# Mutating a nanobody interface against ParE

The nanobody covered a surface of plasmid stabilization system protein ParE, from the Chryseobacterium group, formed by helices, a short strand and the N-terminus. All structures and binding effects described here were computed, not measured.

Target sequence: MKKVEWTLRAKKEFDNTFNYWINHNKSDIYSQKLLDETLRKVNLIAENPLVGEVVFRNSRRVLVLENFSVVYRPTKNIIKINAFFDNRRDPKAL

Starting nanobody: QVQLQESGGGLVQAGGSLRLSCAASGNSFSVFPRGWYRQAPGKEREFVAAILLDGGTAYADSVKGRFTISRDNAKNTVYLQMNSLKPEDTAVYYCASPYTPYWGQGTQVTVSS

Co-folded model of the target and the binder:
């Protein structure tokens, strides 16, 4: 598996999303699923760097829970996670 | 490379307490969110608790009120304080994060009646 690095912006985007759904739903359940599937998808990316669809130049995307995107760039040495966002609210930050 | 190392498991009687630790090694990056998962024999791995960079927490319903997740940023360590343990809590406990998405060996917690 390739090593995975997240930008600070992508980390904060995930945390904001996680907290948003707890506050919106008054429940942890959806945010638990978000974390579980994000873990699973990032593992998949680490094993298969080209699994995501190309969205811009050498940036790729996988979906999480149908409506969220993990945007990443595979390099020779690492997988760089550059964004995590809700497709309906914030189309992307590349 | 950052790696997560679980420790603190053991054998305890029902009603007892344990504190698990999840230490991050490597450089000084904050590794959050950081979550605890558990897997009992013959079952799928399930979510237990998570803590975020900003300190937000989430818990599975089965552990709410009994388990507390916390962190010590100076030690780059996350703790799971497990109180009022039940035999149903017996499992291998894993620490994981999407920022280092590898499963370790875990730490065994065994709760006897």
């Amino acid at each position: 598996m390739k090593k995975v690095e997240w930008t600070l912006r992508a980390k904060k985007e995930f945390d904001n999303t996680f907290n948003y759904w707890i506050n919106h739903n008054k429940s942890d359940i959806y945010s638990q699923k978000l974390l579980d599937e994000t873990l699973r998808k990032v593992n998949l990316i680490a094993e298969n760097p080209l699994v995501g669809e190309v969205v811009f130049r050498n940036s790729r995307r996988v979906l999480v829970l149908e409506n969220f995107s993990v945007v990443y760039r595979p390099t020779k040495n690492i997988i760089k996670i550059n964004a995590f966002f809700d497709n309906r609210r914030d189309p992307k930050a590349l | 490379q950052v790696q997560l190392q679980e420790s603190g498991g053991g054998l305890v009687q029902a009603g007892g307490s344990l504190r698990l630790s999840c230490a991050a090694s490597g450089n000084s990056f904050s590794v959050f969110p950081r979550g605890w998962y558990r897997q009992a024999p013959g079952k799928e791995r399930e979510f237990v608790a998570a803590i975020l960079l900003d300190g937000g927490t989430a818990y599975a319903d089965s552990v709410k009120g009994r388990f507390t997740i916390s962190r010590d940023n100076a030690k780059n360590t996350v703790y799971l304080q497990m109180n009022s343990l039940k035999p149903e809590d017996t499992a291998v406990y894993y620490c994981a994060s999407p920022y280092t998405p590898y499963w370790g060996q875990g730490t065994q917690v065994t709760v006897s009646s």

The target's helices presented Phe14, Phe18, Leu35 and Leu39 alongside polar Lys11, Asp15, Asn19 and Asp28, while its strand supplied Val4 and Trp6. Numbering is sequential along each chain and follows no antibody scheme. Each round mutated the baseline, the best nanobody up to that point.

## Round 1

With leucine in place of Tyr99 in CDR3, the interface was predicted to bind worse. The tyrosine had packed against target Trp6 and Lys11 and hydrogen-bonded to the Lys11 backbone. The variant had no reliable pose, suggesting that this design depended on the ring or its hydroxyl. Tyr99 stayed.

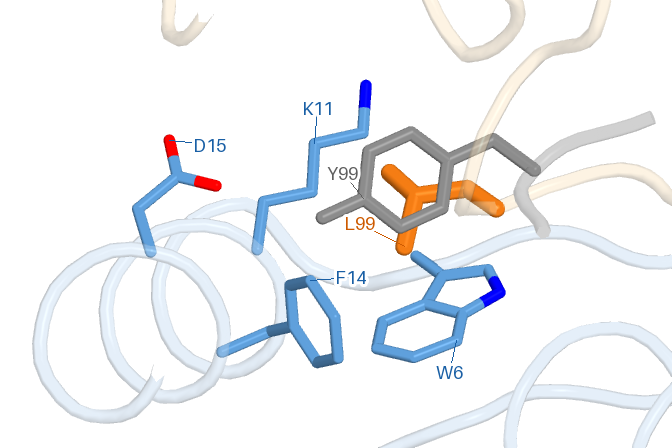
Leucine (new, orange) in place of Tyr99 (old, gray), laid onto the earlier pose, with target Trp6, Lys11, Phe14 and Asp15 in blue. The close-ups each come from a single predicted structure, whose polar contacts are dashed; the text goes by what most predictions agree on, which may be fewer bonds.

## Round 2

The variant with aspartate in place of Phe29 in CDR1 was a stronger predicted binder and became the baseline. Neither residue touched the target steadily, so any effect was probably indirect. Binder Tyr99 gained a hydrogen bond to target Asp15, and binder Pro98 exchanged packing on target Leu39 for Phe14.

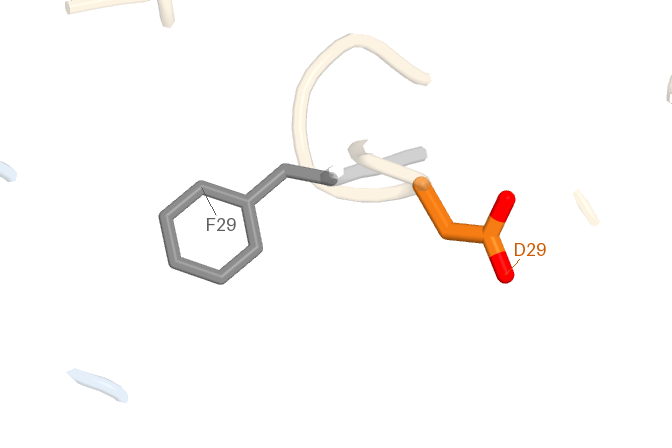
Aspartate in place of Phe29, with the old binder laid onto the new pose and no target residue near enough to draw.

## Round 3

On this prediction, isoleucine in place of Pro98 in CDR3 would weaken binding. It kept the backbone hydrogen bond to target Trp6 and added packing on Trp6 and Leu39, but left Thr38. Binder Pro101 and Tyr102 lost hydrogen bonds to target Asn43 and Val4, perhaps because the loop settled differently without proline's rigidity. Pro98 was retained.

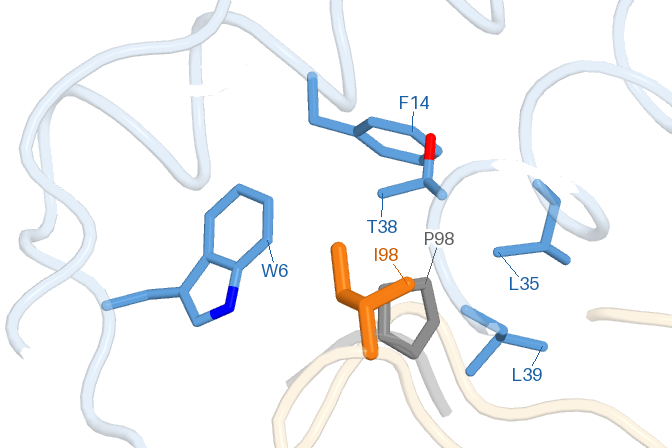
Isoleucine in place of Pro98, with target Trp6, Phe14, Leu35, Thr38 and Leu39.

## Round 4

With asparagine in place of Ser97 in CDR3, the modelled interface bound worse. Serine had only grazed target Leu39, and the variant could not be placed confidently. The contacts offered little explanation, and serine stayed.

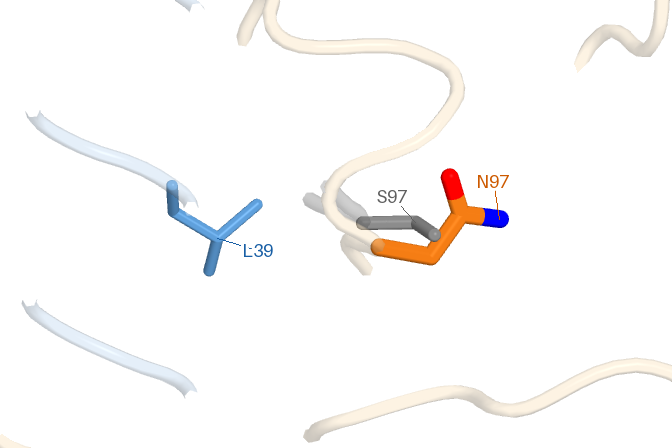
Asparagine in place of Ser97, with target Leu39.

## Round 5

The variant with methionine in place of Pro98 and asparagine in place of Pro101 was a weaker predicted binder and was dropped. The pose shifted. Position 98 lost its backbone bond to target Trp6 and merely brushed Leu35 and Leu39, while position 101 lost its packing on target Val4, Val42 and Asn43. Either mutation could have loosened CDR3.

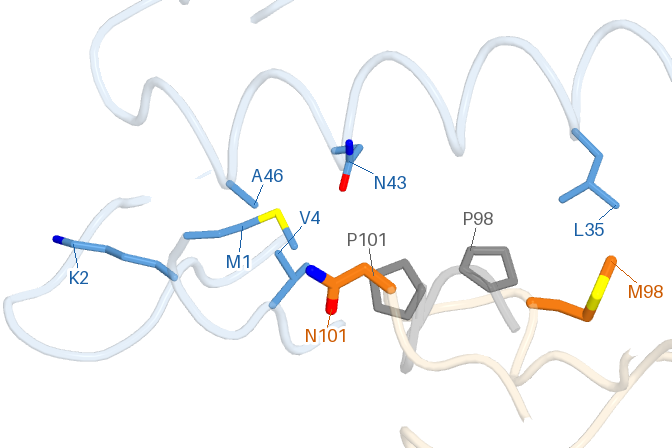
Methionine in place of Pro98 and asparagine in place of Pro101, with the old binder laid onto the new pose near target Val4, Leu35 and Asn43.

## Round 6

Asparagine in place of Tyr59 in CDR2, together with leucine in place of Pro101, was predicted to make binding much weaker. Tyr59 had made a backbone hydrogen bond to target Asp28, and Pro101 one to target Asn43. No dependable pose emerged to separate the two effects, and neither mutation was kept.

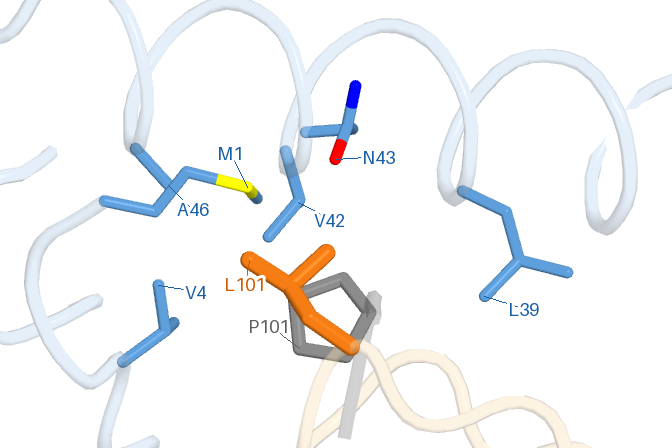
Leucine in place of Pro101, with target Val4, Leu39, Val42 and Asn43.

## Round 7

With threonine in place of Ala96 in CDR3, the predicted interface bound about as well as before. Both residues packed on target Leu39. Binder Pro98 regained contact with that leucine, but hydrogen bonds from binder Pro101 and Tyr102 disappeared. The slightly larger side chain seemed tolerated, and the baseline stood.

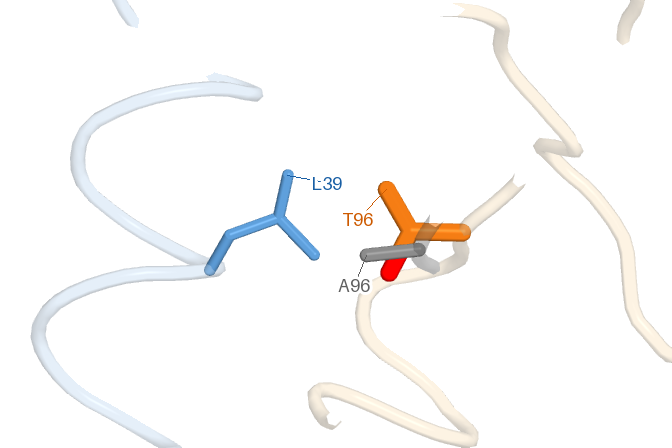
Threonine in place of Ala96, with target Leu39.

## Round 8

The variant with asparagine in place of Leu52 in CDR2 was a stronger predicted binder and was carried forward. Leucine had packed only on target Phe18. Asparagine kept that contact, reached Asn19 and Ile22, and hydrogen-bonded to Asn19. An amide plausibly suited this border between nonpolar and polar surface. Framework Tyr37 also gained a hydrogen bond to target Asp36.

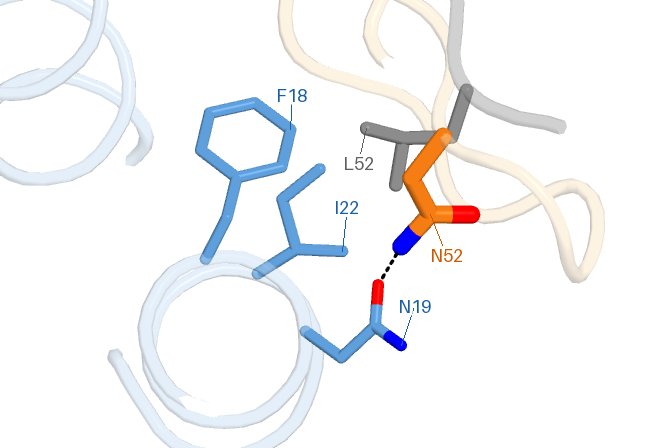
Asparagine in place of Leu52, with target Phe18, Asn19 and Ile22.

## Round 9

Tyrosine in place of Asn52, valine in place of Gly56, tryptophan in place of Ala58 and leucine in place of Pro98 would together make binding far weaker, on this prediction. No reliable pose was found. The three CDR2 positions had all lain near target Ile22, so larger side chains may have crowded that helix, although no mutation was isolated. All were discarded.

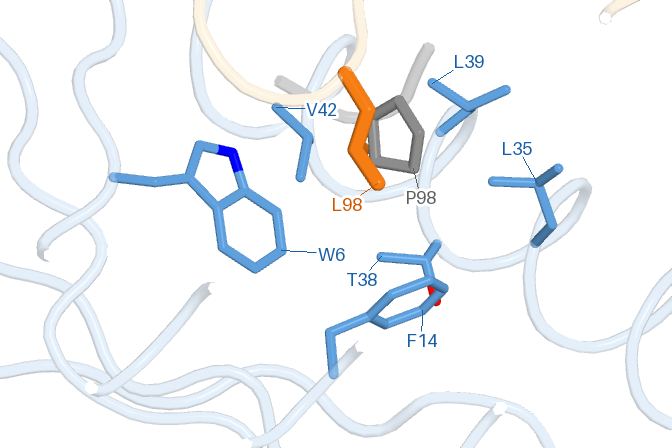
Leucine in place of Pro98, with target Trp6, Phe14, Leu35 and Leu39.

## Round 10

With leucine in place of Pro98 alone, the interface was predicted to bind worse. Leucine packed on the same target residues, Trp6, Phe14, Leu35, Thr38 and Leu39, but the backbone bond to Trp6 was lost, as was binder Tyr37's bond to target Asp36. As in round 3, proline's backbone geometry appeared more useful here than added bulk, and it stayed.

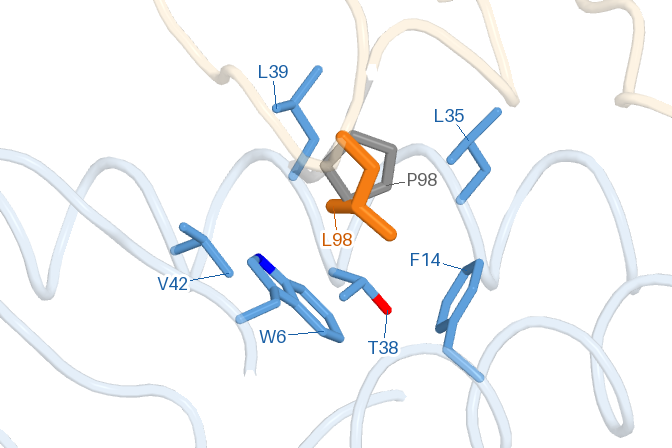
Leucine in place of Pro98, with target Trp6, Phe14, Leu35, Thr38 and Leu39.

## Round 11

The variant with leucine in place of Pro101 and phenylalanine in place of Tyr102 was a weaker predicted binder and was set aside. Position 101 still touched target Val4 but lost Val42 and its backbone bond to Asn43. Tyr102 had packed on target Met1 and hydrogen-bonded to the Lys2 backbone, whereas phenylalanine, lacking the hydroxyl, made no steady contact. Either loss could have contributed.

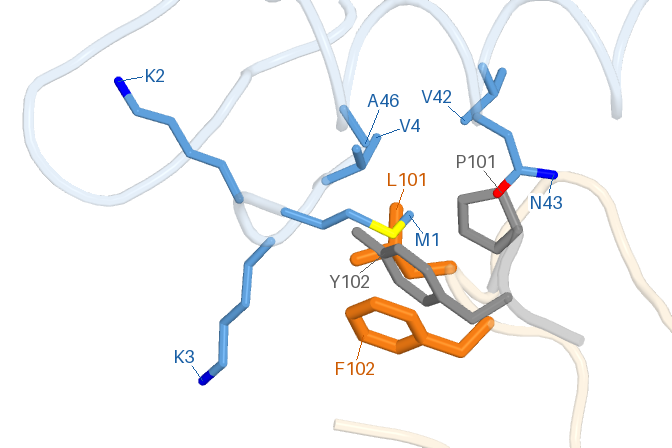
Leucine in place of Pro101 and phenylalanine in place of Tyr102, with target Met1, Lys2, Val4, Val42 and Asn43.

## Round 12

Phenylalanine in place of Asp29, leucine in place of Asn52, threonine in place of Asp54 and phenylalanine in place of Tyr99 were jointly predicted to weaken binding greatly. Positions 52 and 99 kept their packing but lost hydrogen bonds, the former to target Asn19 and the latter to target Lys11 and Asp15. Contacts at 29 and 54 hardly changed. Packing apparently could not replace the polar bonds, though the set also undid both earlier gains. The baseline was unchanged.

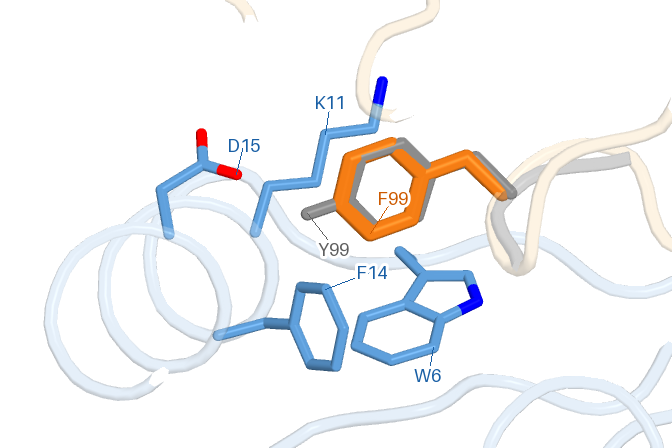
Phenylalanine in place of Tyr99, with target Trp6, Lys11, Phe14 and Asp15.

## Round 13

With phenylalanine in place of Pro33 in CDR1 and leucine in place of Tyr99, the modelled interface bound better, and both were adopted. The pose shifted. Phe33 added target Leu35 to the proline's contacts with Phe14 and Phe18. Leu99 gave up tyrosine's hydrogen bonds and took over the role of Pro98, bonding through its backbone to target Trp6 and packing on Trp6, Phe14, Leu35, Thr38 and Leu39. Binder Phe32 moved against target Trp6, Lys11 and Phe14, where the tyrosine had been.

Leucine at 99 had been unfavorable in round 1, so its value probably depended on Phe33 or on the mutations adopted since then.

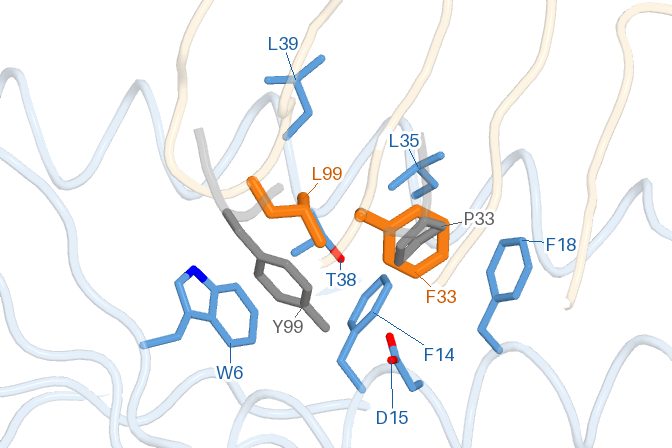
Phenylalanine in place of Pro33 and leucine in place of Tyr99, with target Trp6, Phe14, Phe18, Leu35 and Leu39.

## Round 14

The variant with phenylalanine in place of Asp29, leucine in place of Asn52, tyrosine in place of Leu99 and asparagine in place of Pro101 was a far weaker predicted binder and was rejected. Position 29 lost the backbone bond it had acquired to target Lys11, and position 52 its bond to target Asn19. Asn101 touched target Val4. Tyr99 resumed its old contacts while binder Phe32 lost its packing, suggesting that the two rings competed for one site.

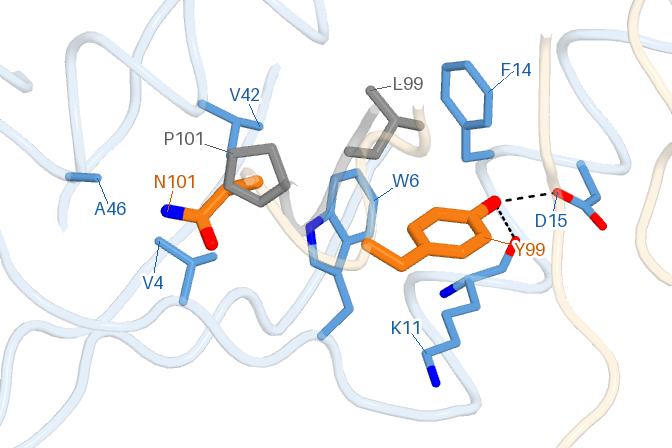
Tyrosine in place of Leu99 and asparagine in place of Pro101, with target Val4, Trp6, Lys11, Phe14 and Asp15.

## Round 15

On this prediction, valine in place of Phe33, serine in place of Gly56, isoleucine in place of Pro98 and glycine in place of Pro101 would weaken binding. Ser56 gained a hydrogen bond to target Asn19 and Ile98 reached target Leu35, but Val33 lost target Phe18 and Leu35, and Gly101 made no steady contact. Reduced packing at 33 was a plausible but unisolated cause. None was kept.

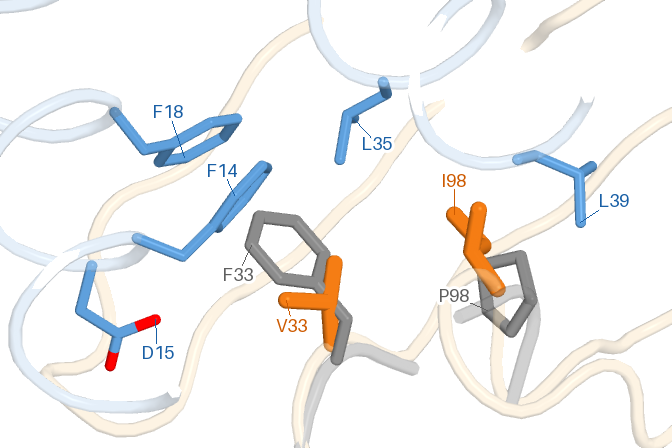
Valine in place of Phe33 and isoleucine in place of Pro98, with target Phe14, Phe18, Leu35 and Leu39.

## Round 16

With valine in place of Leu53 in CDR2, predicted binding was essentially unchanged. Leucine had bonded to target Asp15 through its backbone, and valine only skimmed that residue. Neither nonpolar side chain seemed to offer the carboxylate much, and Leu53 remained.

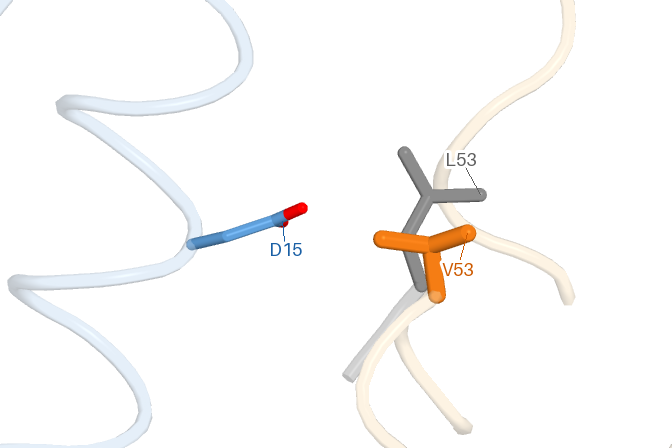
Valine in place of Leu53, with target Asp15.

## Round 17

The variant with arginine in place of Leu53, asparagine in place of Gly56, isoleucine in place of Pro98 and valine in place of Pro101 was a stronger predicted binder and became the baseline. Arg53 formed a salt bridge with target Asp15. Asn56 packed on target Phe18 and hydrogen-bonded to Asn19, both of which glycine had scarcely reached. Ile98 added target Leu35 to its Leu39 contact, and Val101 packed on target Met1.

Credit could not be divided. Both prolines had lost most of their contacts since the pose shifted, which may have made them replaceable.

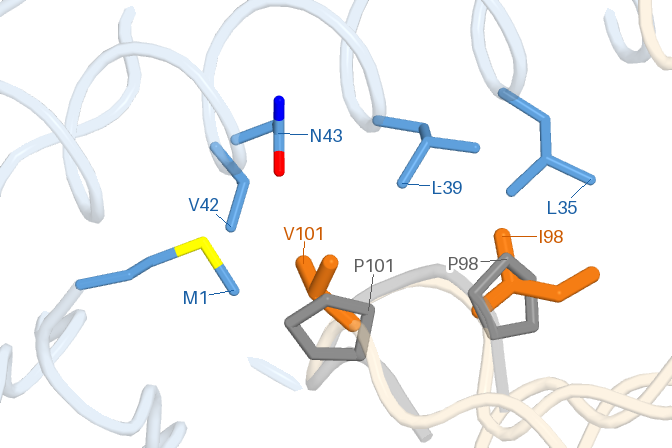
Isoleucine in place of Pro98 and valine in place of Pro101, with target Met1, Leu35, Leu39, Val42 and Asn43.

## Round 18

Arginine in place of Phe33 was predicted to make binding much weaker. Phenylalanine had packed against target Phe14, Phe18 and Leu35, and the variant had no credible pose. A charged side chain was probably costly to bury in that nonpolar cluster. Phe33 stayed.

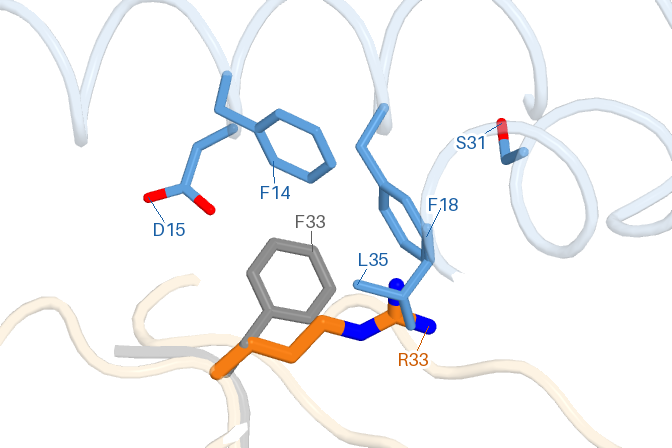
Arginine in place of Phe33, laid onto the earlier pose, with target Phe14, Asp15, Phe18 and Leu35.

## Round 19

With serine in place of Arg53, the predicted interface bound better, and the mutation was kept. A hydrogen bond to target Asp15 replaced the salt bridge. Binder Val31 gained a backbone bond to target Lys11, and binder Phe32 packed on Asp15. The small hydroxyl side chain may have satisfied the carboxylate while letting CDR1 approach more closely.

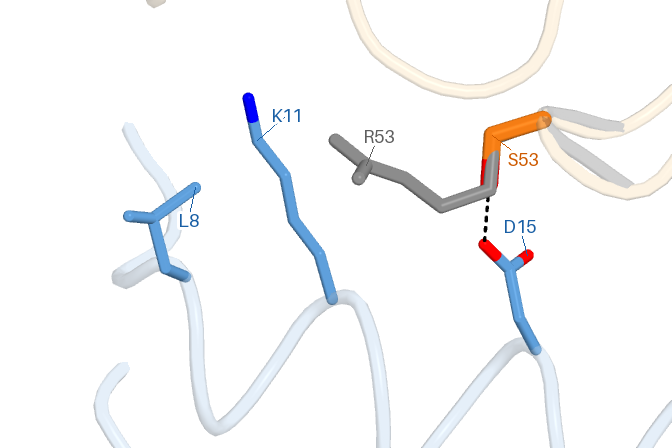
Serine in place of Arg53, with target Leu8, Lys11 and Asp15.

## The final design and the target's preferences

The round 19 variant was the best overall, with a confidently modelled interface and far better predicted binding than the start. It carried Asp29, Phe33, Asn52, Ser53, Asn56, Ile98, Leu99 and Val101.

Final nanobody: QVQLQESGGGLVQAGGSLRLSCAASGNSDSVFFRGWYRQAPGKEREFVAAINSDGNTAYADSVKGRFTISRDNAKNTVYLQMNSLKPEDTAVYYCASILTVYWGQGTQVTVSS

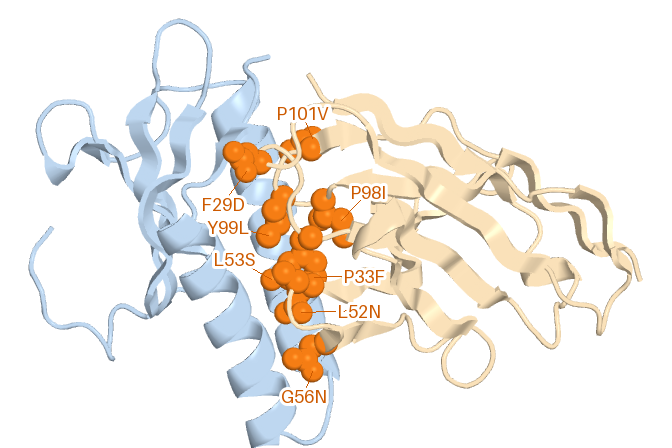
The final complex, with the target in pale blue, the binder in pale orange and side chains that differ from the start as orange spheres.

The predictions favored a nonpolar core, with aromatic binder Phe32 and Phe33 and aliphatic Ile98 and Leu99 covering target Trp6, Phe14, Phe18, Leu35 and Leu39. A backbone bond to target Trp6 recurred, first from position 98 and later from 99. Around target Asp15 and Asn19, they favored compact hydrogen-bonding side chains: asparagine at 52, serine at 53 and, with less direct evidence, asparagine at 56. Aspartate was preferred to phenylalanine at 29, and binder Tyr59 and Lys64 held target Asp28 at the edge.

The predictions argued against positive charge at 33, asparagine at 97 and, tentatively, several bulky additions to CDR2 at once. They also disfavored replacing the CDR3 prolines or Tyr99 while those residues anchored the pose, unless accompanying mutations allowed other side chains to cover the same surface.